The target is a peptidase M23 domain-containing protein from Pseudomonadota.

Target sequence: MWFMLAALLAAMPGPPPKAVMPKGEIEQITLAPMFRYRFMCSEHPVGELDYAGDALGTDCLVFGGMDGDSGFARLYRRDGHANADWYGWHAEVLAPVDGVIAFVYDNPRVNTPGTLGPPPAGTVRIRTPDGVIVTMGHLAELRVHVGETVEAGHVLGLDGNNGNARAPHIHVGAYREADNAPLQIRWDLRALARTQPFREPGD

Starting minibinder sequence: MIDDPNEKLFQLIVLVKDKGELAFADARVVTEKEFKEGVEKAKKELKDKEYAIYVQSADSKNNEKLIGNAKGFSFKLDI

Co-folded model of the target and the binder:
């Protein structure tokens, strides 16, 4: 009996609903930094992704090595063929907003860099007081559960490599819960500037 | 000054292709003055390399590719 309940708790969630692009201006949400290390994000433009939480989202990666011989920073040490080569691998992922944990899915799979795994990604969603869902994907080793109140900076889990990912990174998206309208992600640049003196992971 | 709440801030990202691999020559939050200086420095120091400059401000509608070296490339990760 107990084993059947455990199996049901491990069942994969269904897909999120489709995003609904607003007729007017696309709204923005400003997020607090989600790593204690320097990171950068690559945005998905309008039309590239279709689902709520994916559309207008951004893929964020920790980098390092700026102080090395080349004078260039990288996404990984060595050749990047192992997850542990990537500066973001197992970096703590921080809540980027205040809110309540609305959804968790812990994906125990570990992809090999360069090769996609099956959806869904390890996921945390945070509901803000304003009715926005902030979704974060590709996490591992989640440290929160549904119903928990968090503040920006609370550790949610680790940067993993699971789901539709070829490398350690975190997808961040935001949408209005009432109508699935996506919001563009912007960062609190003053808060982000405070992470510039910090070292890369593994120092 | 980054501490001045009225100072407009930007995230400046300078991508470079180094020996066929993606790397970053700069990736920091800057003031408008530092942004202009950073762009000019990148143009001068990376003139013989493939590079691209991206910028984000808090009020921009998109992360904007600003400049490549005439044969610029988009920042696109296969991740």
């Amino acid at each position: 009996m107990w084993f059947m309940l455990a199996a049901l708790l491990a069942a994969m969630p269904g897909p999120p609903p489709k995003a609904v692009m607003p007729k007017g201006e696309i709204e923005q949400i400003t997020l607090a930094p989600m790593f204690r290390y320097r990171f950068m994000c690559s945005e998905h433009p309008v039309g590239e992704l279709d689902y709520a939480g994916d559309a207008l989202g951004t893929d964020c990666l920790v980098f390092g090595g700026m102080d090395g011989d080349s004078g260039f920073a990288r996404l990984y040490r060595r050749d990047g063929h192992a997850n542990a080569d990537w500066y973001g691998w197992h970096a703590e992922v921080l809540a980027p907003v205040d809110g309540v944990i609305a959804f968790v899915y812990d994906n125990p799979r570990v992809n090999t860099p360069g090769t996609l795994g099956p959806p869904p990604a390890g996921t945390v969603r945070i509901r803000t007081p304003d009715g926005v869902i902030v979704t974060m994907g590709h996490l591992a080793e989640l440290r929160v559960h549904v119903g928990e109140t968090v503040e920006a900076g609370h550790v949610l889990g680790l940067d993993g490599n699971n789901g539709n990912a070829r490398a350690p990174h975190i997808h961040v998206g935001a949408y209005r819960e009432a109508d699935n309208a996506p919001l563009q992600i912007r960062w609190d640049l003053r808060a982000l500037a405070r992470t510039q003196p910090f070292r890369e992971p593994g120092d | 000054m980054i501490d001045d709440p009225n100072e407009k801030l930007f995230q400046l990202i300078v991508l470079v292709k180094d020996k066929g691999e993606l790397a970053f020559a700069d990736a920091r939050v800057v003031t408008e003055k530092e942004f202009k200086e950073g762009v000019e420095k990148a143009k001068k120091e990376l003139k013989d390399k493939e590079y691209a400059i991206y910028v984000q401000s808090a009020d921009s509608k998109n992360n904007e590719k600003l400049i490549g070296n005439a044969k610029g490339f988009s920042f696109k990760l296969d991740i």

All structures and binding outcomes here are computed predictions, not measurements.

What happens when the starting binder, our first reference, takes Q56S/E64M? It ranks about the same, so neither mutation is kept. Shortening strand residue Q56 gives up packing on the target's R186, while methionine brings a previously unengaged loop position against target M40 and S42. The loss and gain may cancel.

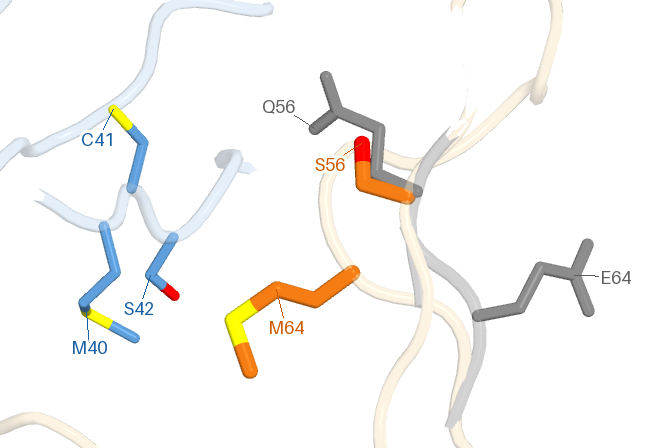
Q56S/E64M near target M40, C41 and S42, with old side chains in gray, new ones in orange and target residues in blue. Throughout, dashed lines are the polar contacts of just the one model drawn; the text counts only contacts that most of the models share.

How does E7Y/F75Q fare? This variant ranks far worse. Binder position 7 keeps its hydrogen bond to target R190, which uses the backbone. Binder F75, however, lay against target M40 and S42, and glutamine finds no lasting contact. Losing that nonpolar ring is the likelier cause, though the tyrosine may contribute.

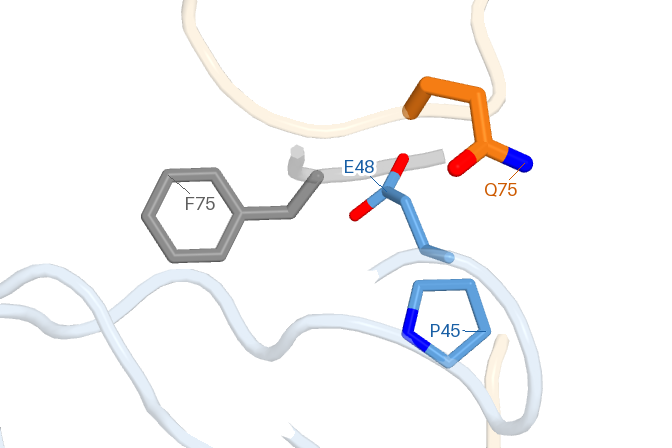
F75Q, with target P45 and E48.

What about D18Y/V29A, both in binder strands? The pair ranks worse. Tyrosine touches target S70 and F72 but cannot replace the aspartate's salt bridge to R74. Alanine still meets L189 and A193 on the target's helix, but loses the valine's packing on L192 and its backbone hydrogen bond to Q196. Either loss could matter.

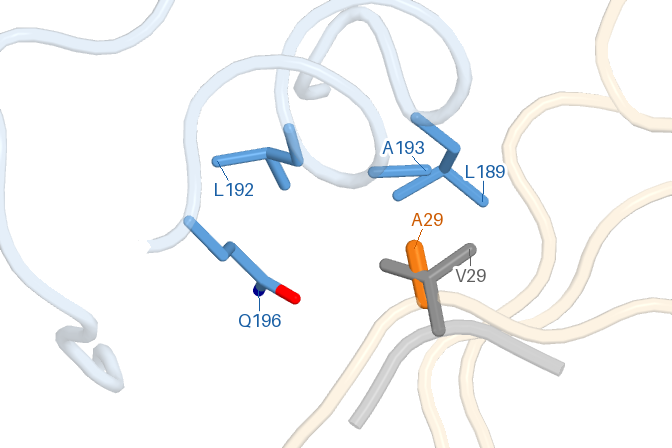
V29A, with target L189, L192, A193 and Q196.

Where does A27V/K49Y land? It ranks better and becomes the reference. Both positions keep their partners: binder strand residue 27 rests on target F63, and loop residue 49 on target F72. Valine offers more nonpolar surface than alanine and favors strands, while tyrosine offers a ring to an aromatic neighbor. A closer fit is plausible, but no new contact explains the gain, and the binder's I13 and K76 even lose theirs with target M40 and E48.

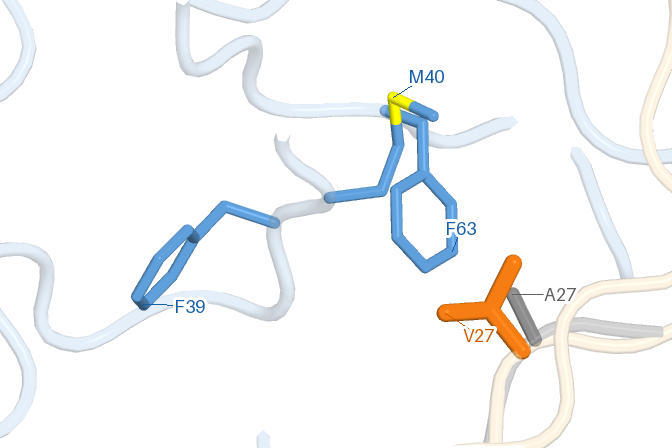
A27V, with target F39, M40 and F63.

What does F24Y/D26V/A58M do to this reference? It ranks far worse. The binder's F24 packed among target M40, A73, R74 and L75 and made a backbone hydrogen bond with A73. Tyrosine instead lies on target F72, as does the new V26, while M58 only grazes the target. The A73 bond passes to binder A25, and binder D18 and E21 lose their salt bridges to R74. The strand appears to have slipped, perhaps because the site around F24 accommodates a hydroxyl poorly.

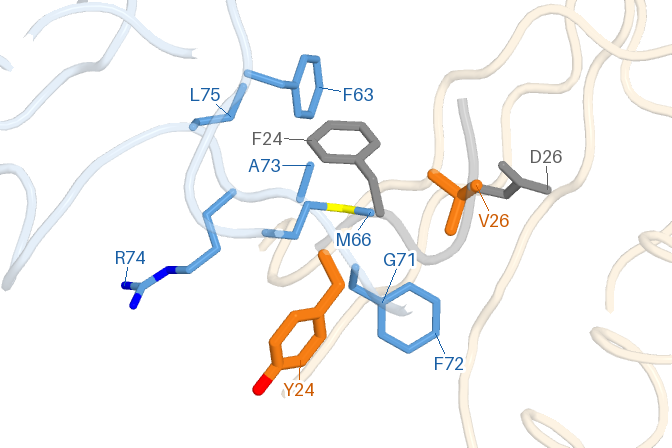
F24Y/D26V, with target F63, F72, A73, R74 and L75.

Suppose lysine returns to position 49, in Y49K/A58E? The ranking is essentially unchanged, and the reference stays. Lysine lies against target F72 as tyrosine did, and the glutamate turns a glancing contact with target L189 into packing. This hints that A27V mattered more in the earlier gain, although A58E could be masking a cost.

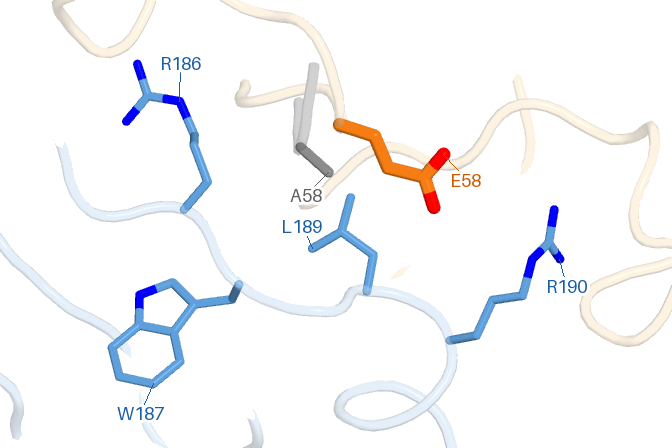
A58E, with target R186, W187, L189 and R190.

How does the binder respond to F24H/D59E/I79L? It ranks far worse. Histidine, like tyrosine before it, leaves the phenylalanine's site for target F72, and both salt bridges to R74 vanish again. Binder E59 has no stable partner, while L79 keeps the isoleucine's contacts except for target A167. Two more polar rings at position 24 have now accompanied a similar rearrangement, suggesting a need for a nonpolar one, though neither was tried alone.

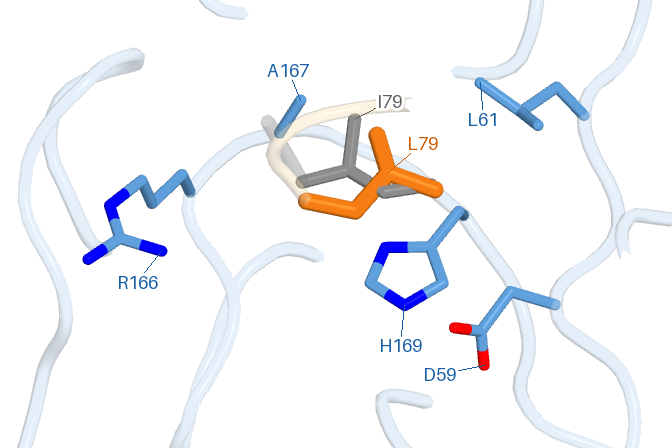
I79L, with target D59, L61, R166, A167 and H169.

What comes of F10R/Q56Y/A58D? The variant ranks level with the reference and is not kept. Binder position 10 only brushes target L189 with either side chain. Tyrosine 56 settles against target E43 and R186, and aspartate 58 against L189, where the old residues hardly made contact. Extra packing does not necessarily raise the ranking.

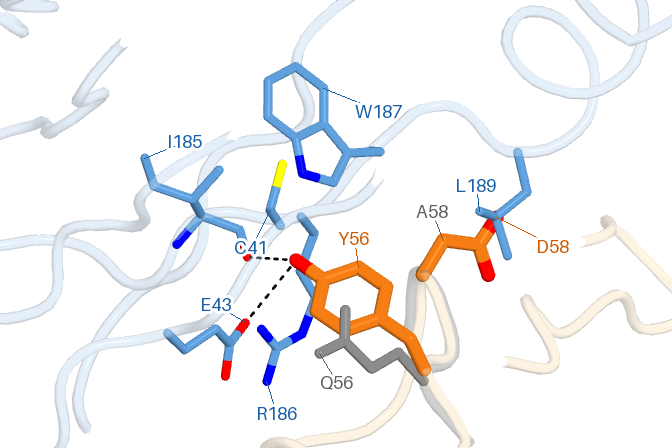
Q56Y/A58D, with target E43, R186, W187 and L189.

And I2D/D18E/A23R? This combination ranks far worse. Binder position 2 loses its backbone hydrogen bond to target R190. Glutamate 18 keeps the aspartate's charge and its contact with target F72, yet does not form the salt bridge to R74. Arginine 23, replacing a small residue on F72, puts a positive charge beside that same R74. Trading attraction for repulsion probably accounts for part of the drop.

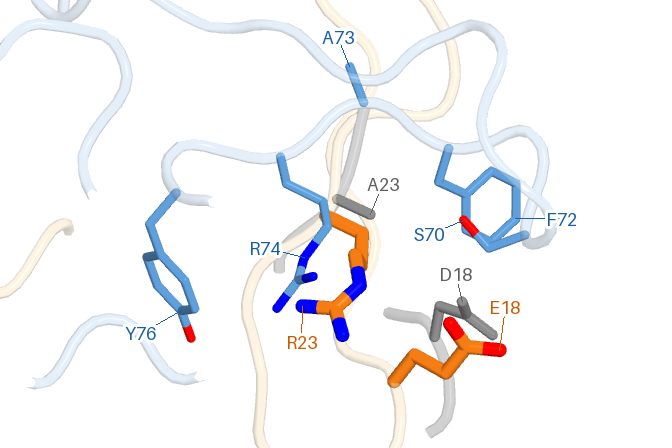
D18E/A23R, with target S70, F72, R74 and Y76.

What is the effect of N62G/E64M/K65E, at three binder positions with no steady target contact? The result ranks better and is the new reference. Glycine 62 comes lightly against target E43 and Q184 to R186, methionine 64 packs on M40, and glutamate 65 stays unengaged. Elsewhere, binder L15 reaches M40 and Q56 hydrogen-bonds to the backbone of target W187, though contacts with target E25 and Q28 go. Glycine's flexibility may let the loop settle closer. E64M brought no gain when paired with Q56S, so it cannot simply take the credit.

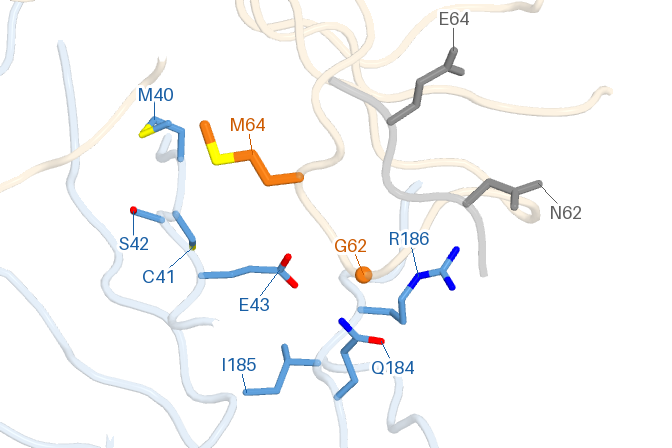
N62G/E64M, with target M40, E43, Q184, I185 and R186.

What happens on adding A58D/S74I? The variant ranks better, and both mutations are carried forward. Binder position 58 skims target R186 before and after, and position 74 has no lasting contact either way. Binder V27 gains a backbone hydrogen bond to target R38. Aspartate may complement the nearby arginine's charge, but A58D was also part of a neutral variant, and the contacts leave this gain largely unexplained.

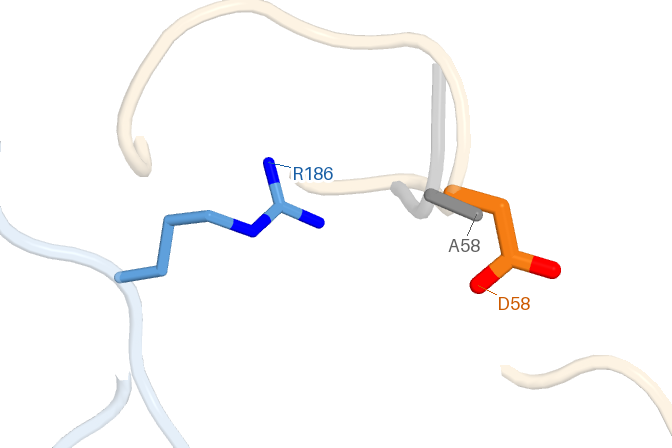
A58D, with target R186.

How does Q56W/M64K compare? It ranks worse. Tryptophan covers target R186, W187 and L189 as glutamine did, but lacks its hydrogen bond to the W187 backbone. Lysine exchanges the methionine's packing on target M40 and E43 for a salt bridge with E43. Binder S57, S60 and N63 also lose hydrogen bonds to R186 or E43, so the new charge pair apparently does not compensate for a loosened loop.

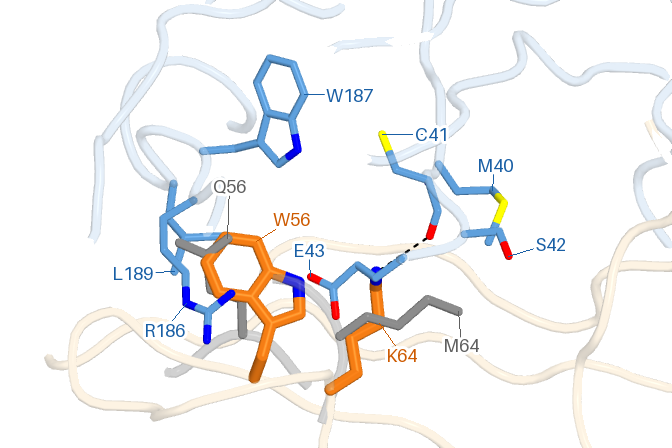
Q56W/M64K, with target M40, E43, R186, W187 and L189.

What follows from L9V/I79Q, near opposite ends of the binder? The pair ranks worse. The shorter valine retains target L189 but no longer reaches R190, and binder P5 loses its backbone hydrogen bond there. Polar glutamine preserves the backbone bond to target R166 but gives up the isoleucine's packing on L61 and H169. Both mutations shed nonpolar contact, and binder N63 loses bonds to target E43 and I185 too, so the cause may be shared.

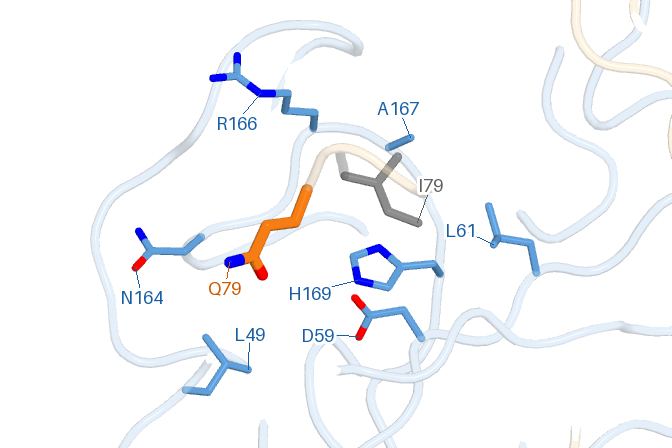
I79Q, with target L61, R166, A167 and H169.

Where does Q56S/G68Y/I79F fall? It ranks worse than the reference. Phenylalanine keeps target L61 and H169 and adds L75, W86 and A167, but loses the backbone bond to R166. Binder position 68 remains out of contact. Serine 56 gives up nearly all of the glutamine's packing and its bond to target W187. Q56S appeared in a neutral variant earlier, but the glutamine had not yet formed that bond and may now matter more.

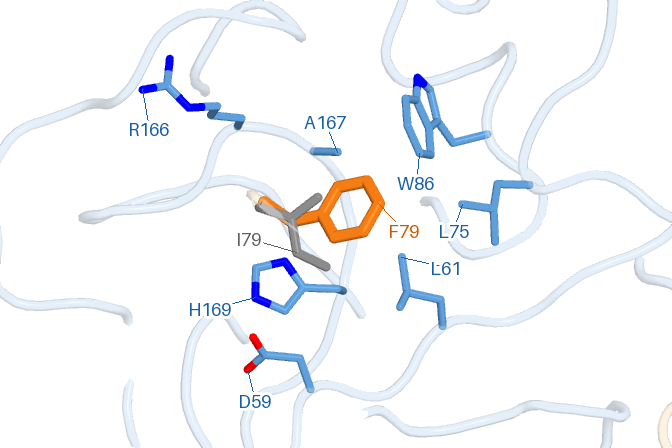
I79F, with target L61, L75, W86, R166, A167 and H169.

What does E7L/V16S bring? The variant ranks far worse. Leucine 7 lacks the backbone hydrogen bond to target R190, and the small, polar serine 16 loses the valine's packing on target F72. The binder shifts on the target, with its P5 detaching from R190 and its L9 from L189 and R190. Since tyrosine at position 7 kept the backbone bond, its loss here may reflect that shift rather than a need for glutamate.

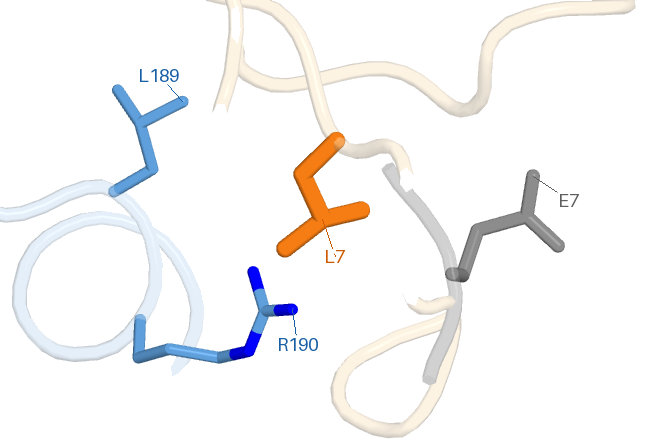
E7L, with target L189 and R190.

The best design overall carries A27V/K49Y/A58D/N62G/E64M/K65E/S74I. It ranks far better than the start, and its interface is predicted with confidence.

Final sequence: MIDDPNEKLFQLIVLVKDKGELAFADVRVVTEKEFKEGVEKAKKELKDYEYAIYVQSDDSKGNMELIGNAKGFIFKLDI

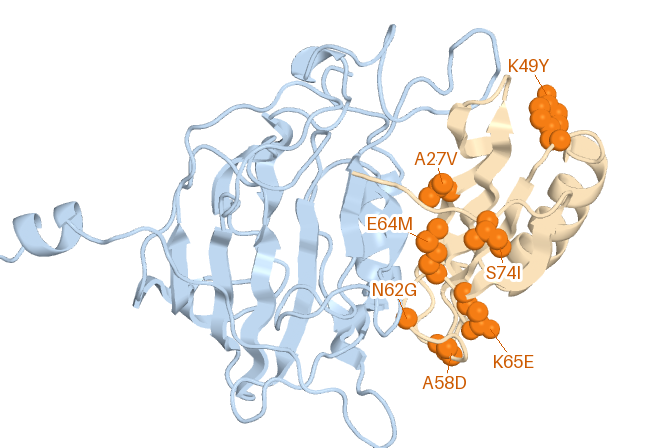
The final complex, with the target in pale blue, the binder in pale orange and side chains that differ from the start as orange spheres.

What, then, does this target want from a binder? Because the mutations came in groups, the advice for each position is an inference. The predictions favor nonpolar cover for the target's M40, F63, F72 and L75. That means phenylalanine at binder positions 24 and 75, valine at 16 and 27, and methionine at 64, while 49 seems to accept tyrosine or lysine. Beside target R74, they favor aspartate at 18 and a small, uncharged residue at 23.

Along the target's helix from L189 to Q196, the favored binder residues are L9 and V29, with the N-terminal backbone hydrogen-bonded to R190. Around target E43 and I185 to W187, the models prefer binder Q56 followed by a closely fitting loop, with hydrogen bonds from S57, S60, G62 and N63. At the binder's C-terminus, isoleucine 79 combines packing on target L61 and H169 with a backbone bond to R166.

The predictions disfavor more polar rings at 24, positive charge beside target R74, smaller or polar replacements for the nonpolar anchors, and bulk that comes at the expense of backbone hydrogen bonds.